The target is an intradiol ring-cleavage dioxygenase domain-containing protein from Gammaproteobacteria.

Target sequence: MPAWNRRQFVQACLGAFAALQVSRVRALPDGRSACRLSAEQTEGPYYLDRALLRQDITEGKPGLPLSLQFEVLDARTCRPLAGAALEIWHCDAQGAYSGFGGMGGPGMPPPLGPPPGDAPHGPPPRGDRSPGGHPPMSHPTDQLTFLRGVQIANARGHVTFRSIFPGYYAGRCNHIHLKLHVGGQTADGHYRGGHTVHTGQLFFTEADSLAAMVLPAYQRHGLERMTLERDNVYTTQHGEQSIATLMPTNGDVPRIARLTLAIDPTQQSREGS

Starting binder sequence: GLTKKELKKEAKKLNKEYNKEWKEYNKNSKGFDYDWWDDDDYDPDKESKKKTKKSLKKLNEMLDKMREIYKLMQKL

This is the structural model for those sequences.
């Protein structure tokens, strides 16, 4: 394998990503260039409004080091959307979310069994908002914050997080949750205000997920992994539009996962708070 | 050819080495602000950057070895 410095590797990855994403754009009748508006996915039950401004969200959680690189575009123009706040959250290598470490408390079923109604085809994930009621959310059981964070898109629309490859929880394939906010402010290490314009999920190819799952940090999970084609969110909410491909590495950089998101900053997320 | 039992033993050994190196990576990269979009991004602590790159190389090599073990176990 050739020895690449980080500049050569990053430049090759950016070119490949840009070409792949742009090839799906359709020309509009008025001649302007546009990107496909990214499809939304459900928020799920583990969102917490911690709003911590930070690039490194790992807090030392073991796993496969992962550089998450996002390009945020205004879907109306296909140009960078500087100032958009990108928030992400995901489970650790064992499938636990910060804030919810008490998952095995009194009255809880054993975590090692198949998900209820998912043998191997389960019901849709719970977490959708109901009309006139509170969203079906889990209540936090601790004050931990690992693998949650917010970053602001720069002038090129770029956002970077340092994280680990996510594990999985019963009924879902490996995924990362995200929200995009506009019009807020940063203060005291937090992002506040504004409105949520997009709620979605980042997915991985089965090959990338299986490759990461060979690491022992992920093997103590005890649950059967849900594949992409069996995940209801992926299959029914256009998850194929949000697959990040792990870029090749020559060894001296973390694995790089890159995703381009195109959003309309004037709209309200239908899944957001 | 290695047997499935021998492959599992090698995977356990790699797991221990991976966890050790992960701790070194986490220690040396703590507080390290790194923009992976641009290879020339500023980093004032050259020694921590050098240690971080060394650990990442080891972690990636061990992942590749683990992938090979997984492929071989699937054939058995």
């Amino acid at each position: 394998m050739p020895a690449w410095n980080r500049r050569q590797f990053v430049q090759a990855c950016l070119g490949a990503f840009a070409a792949l994403q742009v090839s799906r754009v359709r020309a509009l009748p008025d001649g302007r260039s546009a990107c496909r508006l990214s499809a939304e996915q459900t928020e799920g039950p583990y969102y917490l409004d911690r709003a911590l401004l930070r690039q490194d969200i790992t807090e030392g959680k073991p796993g496969l080091p992962l550089s998450l690189q996002f390009e945020v575009l205004d879907a109306r123009t296909c140009r960078p959307l500087a100032g958009a706040a990108l928030e992400i959250w995901h489970c650790d290598a064992q499938g636990a979310y910060s804030g919810f470490g008490g998952m095995g408390g009194p009255g809880m079923p054993p975590p090692l069994g198949p998900p209820p109604g998912d043998a191997p085809h389960g019901p849709p994930p719970r977490g959708d908002r109901s009309p006139g009621g509170h969203p079906p959310m889990s209540h936090p059981t601790d004050q931990l914050t690992f693998l949650r964070g917010v970053q602001i898109a720069n002038a090129r629309g770029h956002v970077t997080f340092r994280s680990i490859f996510p594990g999985y929880y019963a009924g879902r394939c490996n995924h990362i949750h995200l929200k995009l906010h506009v019009g807020g402010q940063t203060a005291d290490g937090h992002y506040r205000g504004g409105h949520t314009v997009h709620t979605g999920q980042l997915f991985f190819t089965e090959a990338d997920s299986l490759a990461a799952m060979v690491l022992p940090a992920y093997q103590r999970h005890g649950l059967e992994r849900m594949t992409l084609e069996r995940d209801n969110v992926y299959t029914t909410q256009h998850g194929e539009q949000s697959i990040a491909t792990l870029m090749p590495t020559n060894g001296d950089v973390p694995r790089i996962a890159r995703l381009t998101l195109a959003i309309d900053p004037t709209q309200q997320s239908r899944e957001g708070s | 050819g290695l047997t499935k039992k021998e492959l599992k033993k090698e995977a356990k050994k790699l797991n221990k080495e991976y966890n050790k190196e992960w701790k070194e990576y986490n220690k040396n990269s703590k507080g390290f602000d790194y923009d992976w979009w641009d290879d020339d991004d500023y980093d004032p602590d050259k020694e921590s950057k050098k240690k971080t790159k060394k650990s990442l190389k080891k972690l990636n090599e061990m992942l590749d070895k683990m992938r090979e073990i997984y492929k071989l176990m699937q054939k058995l």

All structures and binding outcomes here are computed, and none has been tested by experiment.

## Position 29

If I change the binder's serine 29 to asparagine, does binding go down?

Yes, it is predicted to drop. Ser29, on the first helix, hydrogen-bonds to target Arg162 through both backbone and side chain. The larger amide may spoil that geometry, but the variant cannot be placed reliably on the target. The starting design remains the template, the best so far and the basis for the next variant.

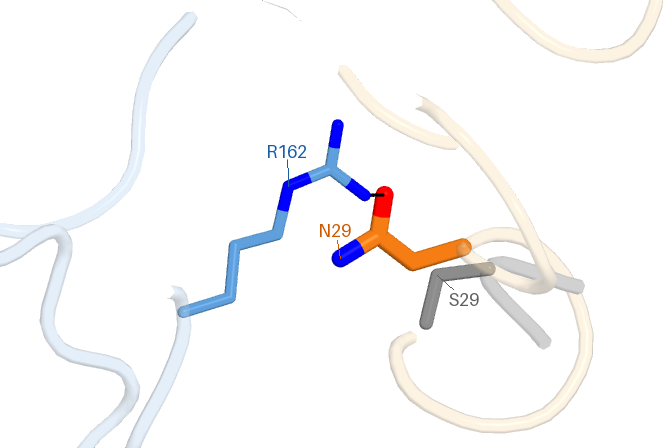
Serine 29 (gray) to asparagine (orange), with target Arg162 in blue. Throughout, dashed lines are the polar contacts of just the one model drawn; only those that persist from model to model count as bonds in the text.

## Positions 25 and 32

Would tyrosine 25 to tryptophan with phenylalanine 32 to leucine leave binding unaffected?

No, modeled binding falls. The binder's Tyr25 rests on target Pro65, and its loop residue Phe32 lies against target Arg162. The variant's pose is uncertain, and neither edit can be blamed alone. Both are dropped.

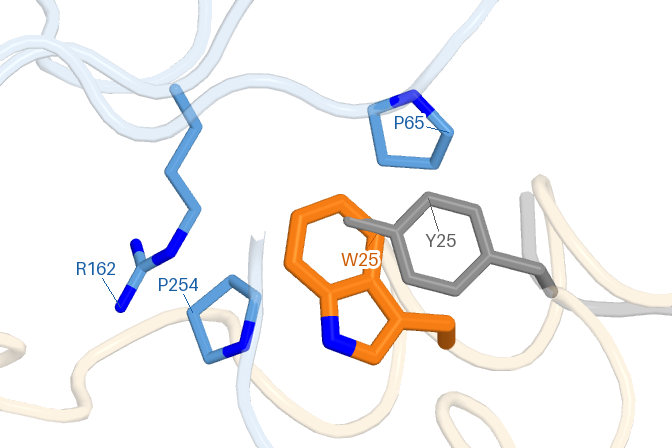
Tyrosine 25 to tryptophan, with target Pro65, Arg162 and Pro254.

## Position 15

Is asparagine 15 to leucine a gain or a loss for binding?

The prediction is a loss. Binder Asn15 sits against target Pro216. Leucine might seem a natural partner for a proline ring, but no dependable pose emerges, so contacts cannot explain the result. Asn15 stays.

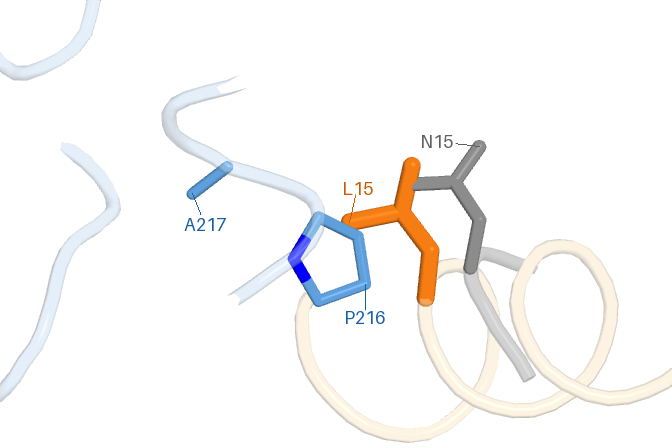
Asparagine 15 to leucine, with target Pro216 and Ala217.

## Position 19

Is the binder improved by asparagine 19 to glutamate?

In the model, it appears so. Asn19, on the first helix, has no consistent partner, whereas glutamate forms a salt bridge with target Arg220. Its extra reach and negative charge probably account for the gain. Binder Lys57 also settles against target Asp252. This variant becomes the template.

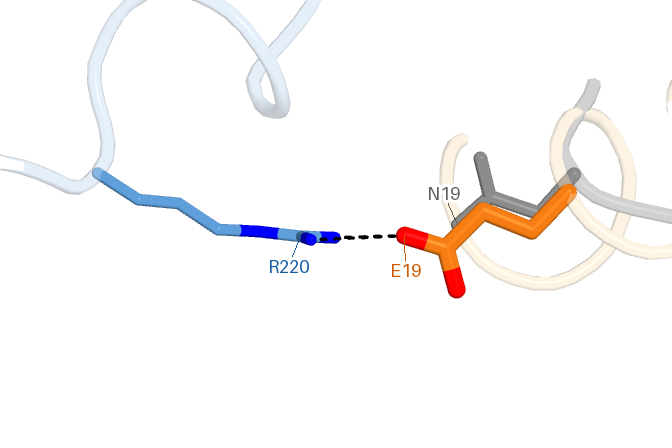
Asparagine 19 to glutamate, with target Arg220.

## Position 18

Is the tyrosine 18 to phenylalanine variant predicted to bind more strongly?

No, more weakly. The ring still meets target Leu215, but without the hydroxyl it loses the hydrogen bond to the backbone of target Gly63. That bond seems to matter, and the template keeps Tyr18.

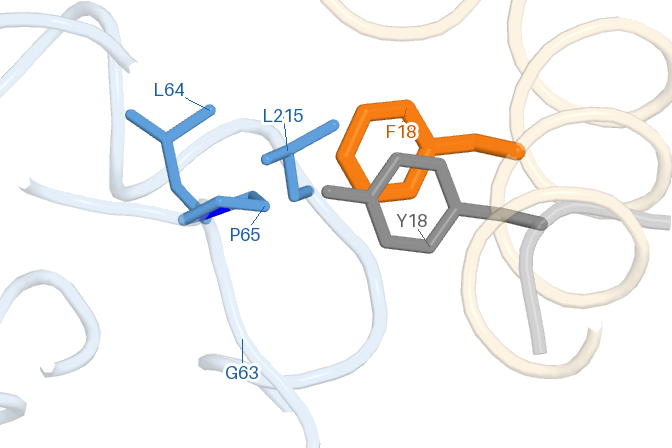
Tyrosine 18 to phenylalanine, with target Gly63, Leu64, Pro65 and Leu215.

## Positions 38 and 61

If I introduce aspartate 38 to glycine and glutamate 61 to lysine, does binding go down?

Yes, computed binding drops. Glycine removes the binder loop's salt bridge to target Arg156. Binder Asp39 takes it over and hydrogen-bonds to target Asn154 and His158, while binder Leu63 loses touch with target Leu64. Position 61 has no stable contact before or after. A floppier loop could be the cost, though the edits are not separated. Neither is kept.

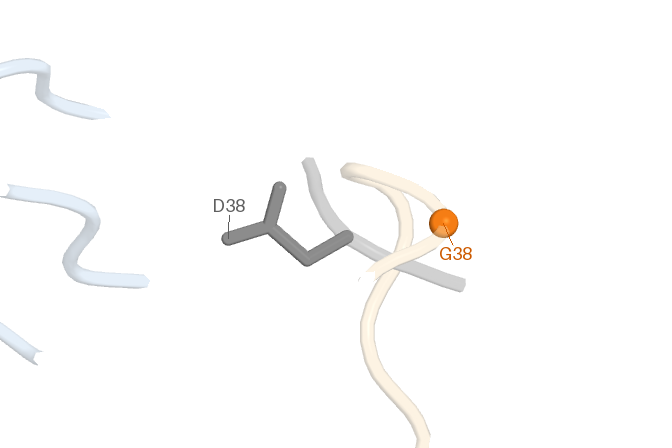
Aspartate 38 to glycine, with the old binder laid onto the new pose and no target residue near enough to draw.

## Position 18 again

Is it true that tyrosine 18 to asparagine would leave binding unaffected?

No, predicted binding falls sharply. The variant has no trustworthy pose, but asparagine is probably too short to reach target Gly63 or cover Leu215 as tyrosine does. Since phenylalanine costs less, both ring and hydroxyl seem to contribute. Tyr18 stays.

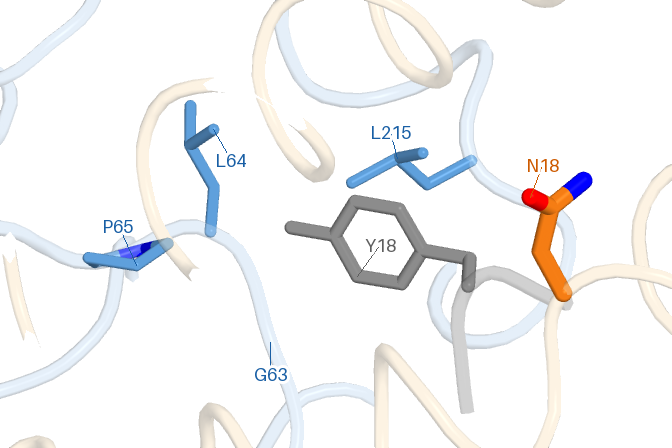
Tyrosine 18 to asparagine, laid onto the template's pose, with target Gly63, Leu64, Pro65 and Leu215.

## Position 32

Is phenylalanine 32 to leucine, on its own, a gain or a loss?

Seemingly a loss, by prediction. The backbone hydrogen bond to target Arg162 survives, but binder Ser29 loses a hydrogen bond to that arginine, and binder Asp38 loses its bridge to target Arg156. Binder Lys53 also nears the like-charged target Arg6. The aromatic ring may help hold the loop in position, and it stays.

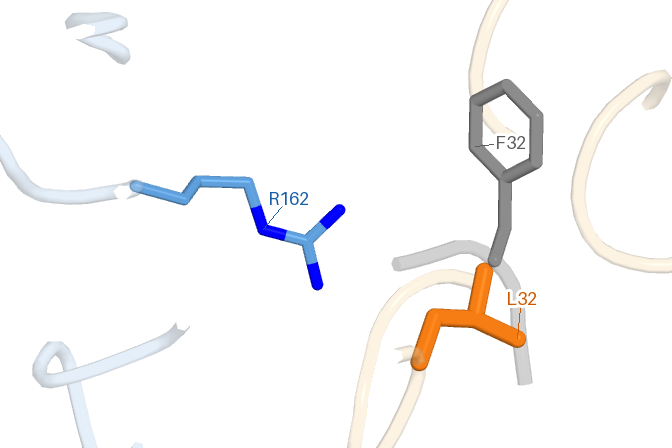
Phenylalanine 32 to leucine, with target Arg162.

## Position 22

Is the binder improved by tryptophan 22 to tyrosine?

It appears so, with a large predicted gain. Tyrosine preserves tryptophan's packing against target Lys61, Pro62 and Pro65, and adds a hydrogen bond to the Lys61 backbone. This target stretch seems to suit a ring tipped with a hydroxyl, as at binder position 18. Tyr22 joins Glu19 in the template.

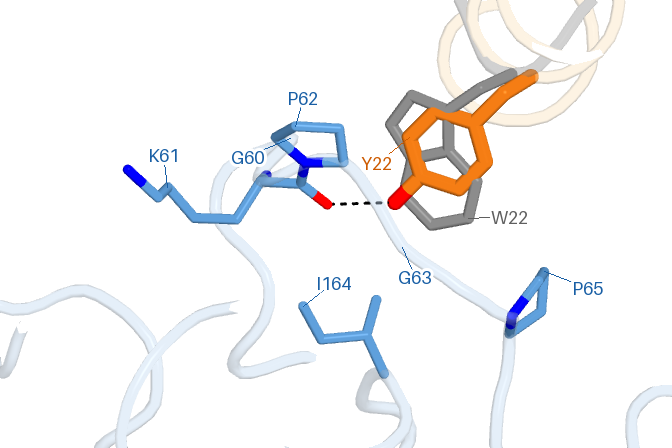
Tryptophan 22 to tyrosine, with target residues including Lys61, Pro62, Pro65 and Ile164.

## Positions 36 and 66

Is the variant with tryptophan 36 to glycine and methionine 66 to leucine predicted to bind more strongly?

No, far more weakly. Binder Trp36 covers target Ser67, Val253 and Pro254, while glycine offers only a backbone hydrogen bond to target Arg258. Binder Met66 lies against target Val214 and Pro216, while leucine merely grazes Val214 and Leu215. Binder Asp38 also loses its salt bridge. Lost packing at either site could explain the fall, and both edits are discarded.

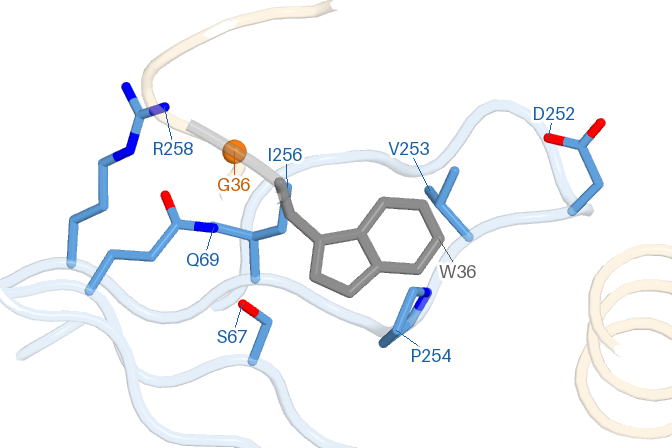
Tryptophan 36 to glycine, with target residues including Ser67, Val253, Pro254 and Arg258.

## Positions 63 and 67

If I introduce leucine 63 to threonine and arginine 67 to leucine, does binding go down?

No, it is expected to rise. Both second-helix positions keep their target partners: Leu64 and Leu215 for position 63, Ala211 and Val214 for position 67. Binder Asn60 gains hydrogen bonds and packing with target Arg255. Leucine plausibly suits the nonpolar patch better than arginine does, but the credit belongs to the pair. Both enter the template.

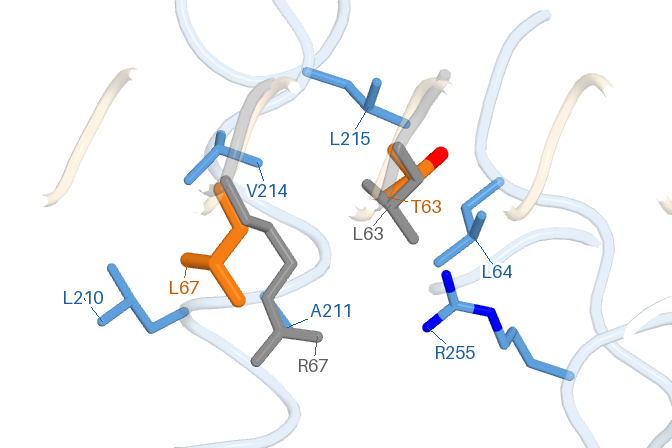
Leucine 63 to threonine and arginine 67 to leucine, with target residues including Leu64, Ala211, Val214, Leu215 and Arg255.

## Positions 59 and 67

Would leucine 59 to serine with leucine 67 to valine leave binding unaffected?

No, modeled binding drops. Position 59 only brushes target Pro65 either way. Valine reaches target Ala211 but not Val214, and binder Asn60 loses some contact with target Arg255. Serine may also weaken the binder's helix, so the cause is unresolved. The template stands.

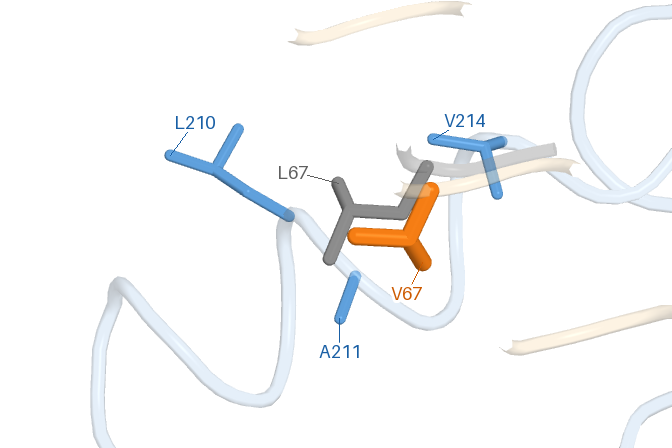
Leucine 67 to valine, with target Leu210, Ala211 and Val214.

## Position 57

Is lysine 57 to arginine a gain or a loss?

Seemingly neither; the prediction is a wash. Arginine adds a salt bridge to target Asp252 and a hydrogen bond to the backbone of target Asn250. However, the contacts with target Gly251 disappear, and binder Asn60 engages target Arg255 less. These changes may cancel, and Lys57 stays.

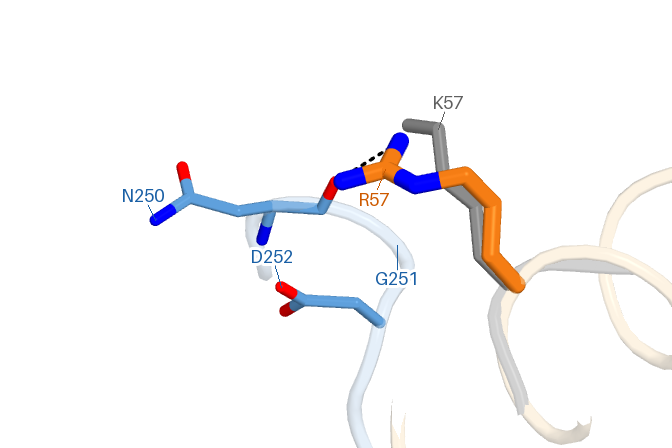
Lysine 57 to arginine, with target Asn250, Gly251 and Asp252.

## Position 67

Is the binder improved by leucine 67 to isoleucine?

It appears not; predicted binding is about the same. Like valine, isoleucine keeps target Ala211 and loses Val214, while binder Asn60 loses contacts with target Arg255. Those losses alone therefore seem not to explain the earlier valine variant, leaving Ser59 or valine's smaller size as suspects. The template keeps Leu67.

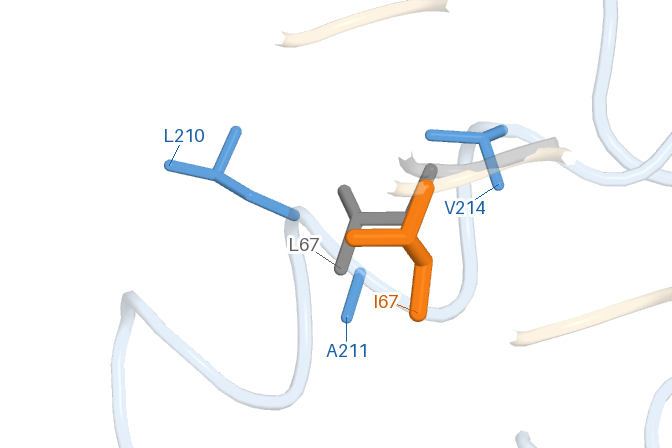
Leucine 67 to isoleucine, with target Leu210, Ala211 and Val214.

## Positions 19 and 70

Is the variant with glutamate 19 to glutamine and tyrosine 70 to arginine predicted to bind more strongly?

No, more weakly. Binder Tyr70 spans target Leu210 and Val214, whereas arginine retains only Val214 and brings charge to a nonpolar surface. Binder Glu19 no longer holds a steady salt bridge in this template, and glutamine finds no partner either. This points toward position 70 without isolating it. Neither edit is kept.

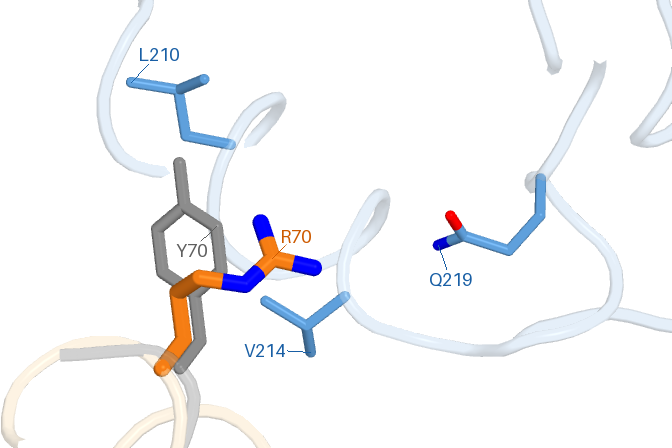
Tyrosine 70 to arginine, with target Leu210, Val214 and Gln219.

## What the predictions favor

The best design carries asparagine 19 to glutamate, tryptophan 22 to tyrosine, leucine 63 to threonine and arginine 67 to leucine. It is predicted to bind far better than the start, with a confidently modeled interface.

Its sequence: GLTKKELKKEAKKLNKEYEKEYKEYNKNSKGFDYDWWDDDDYDPDKESKKKTKKSLKKLNEMTDKMLEIYKLMQKL

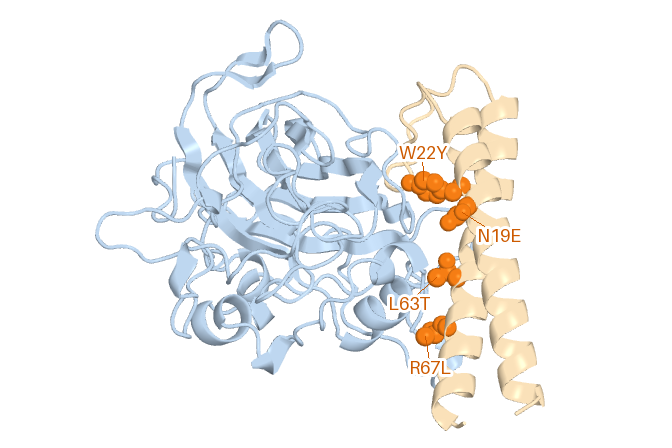
The whole complex, with the target pale blue, the binder pale orange and the edited side chains as orange spheres.

On the binder's first helix, the predictions favor tyrosines at 18 and 22, which combine ring packing with hydrogen bonds to the target backbone at Gly63 and Lys61. They also favor asparagine at 15, a small serine at 29 beside target Arg162, and glutamate at 19, although its salt bridge does not persist.

In the binder's loop, the favored design retains Phe32, the broad rings of Trp36 and Trp37, and an acidic Asp38 facing target Arg156. On the second helix, Lys53, Leu56, Lys57, Asn60 and Asp64 engage the target from Gly251 to Arg255, with arginine tolerated at 57. Binder Thr63, Met66, Leu67 and Tyr70 present uncharged side chains to the nonpolar patch around target Val214 and Leu215, with isoleucine tolerated at 67.

The predictions disfavor removing the hydroxyl or ring at 18, leucine at 15 or 32, and asparagine at 29. Less certainly, because the edits come in pairs, they argue against glycine at 36 or 38 and arginine at 70.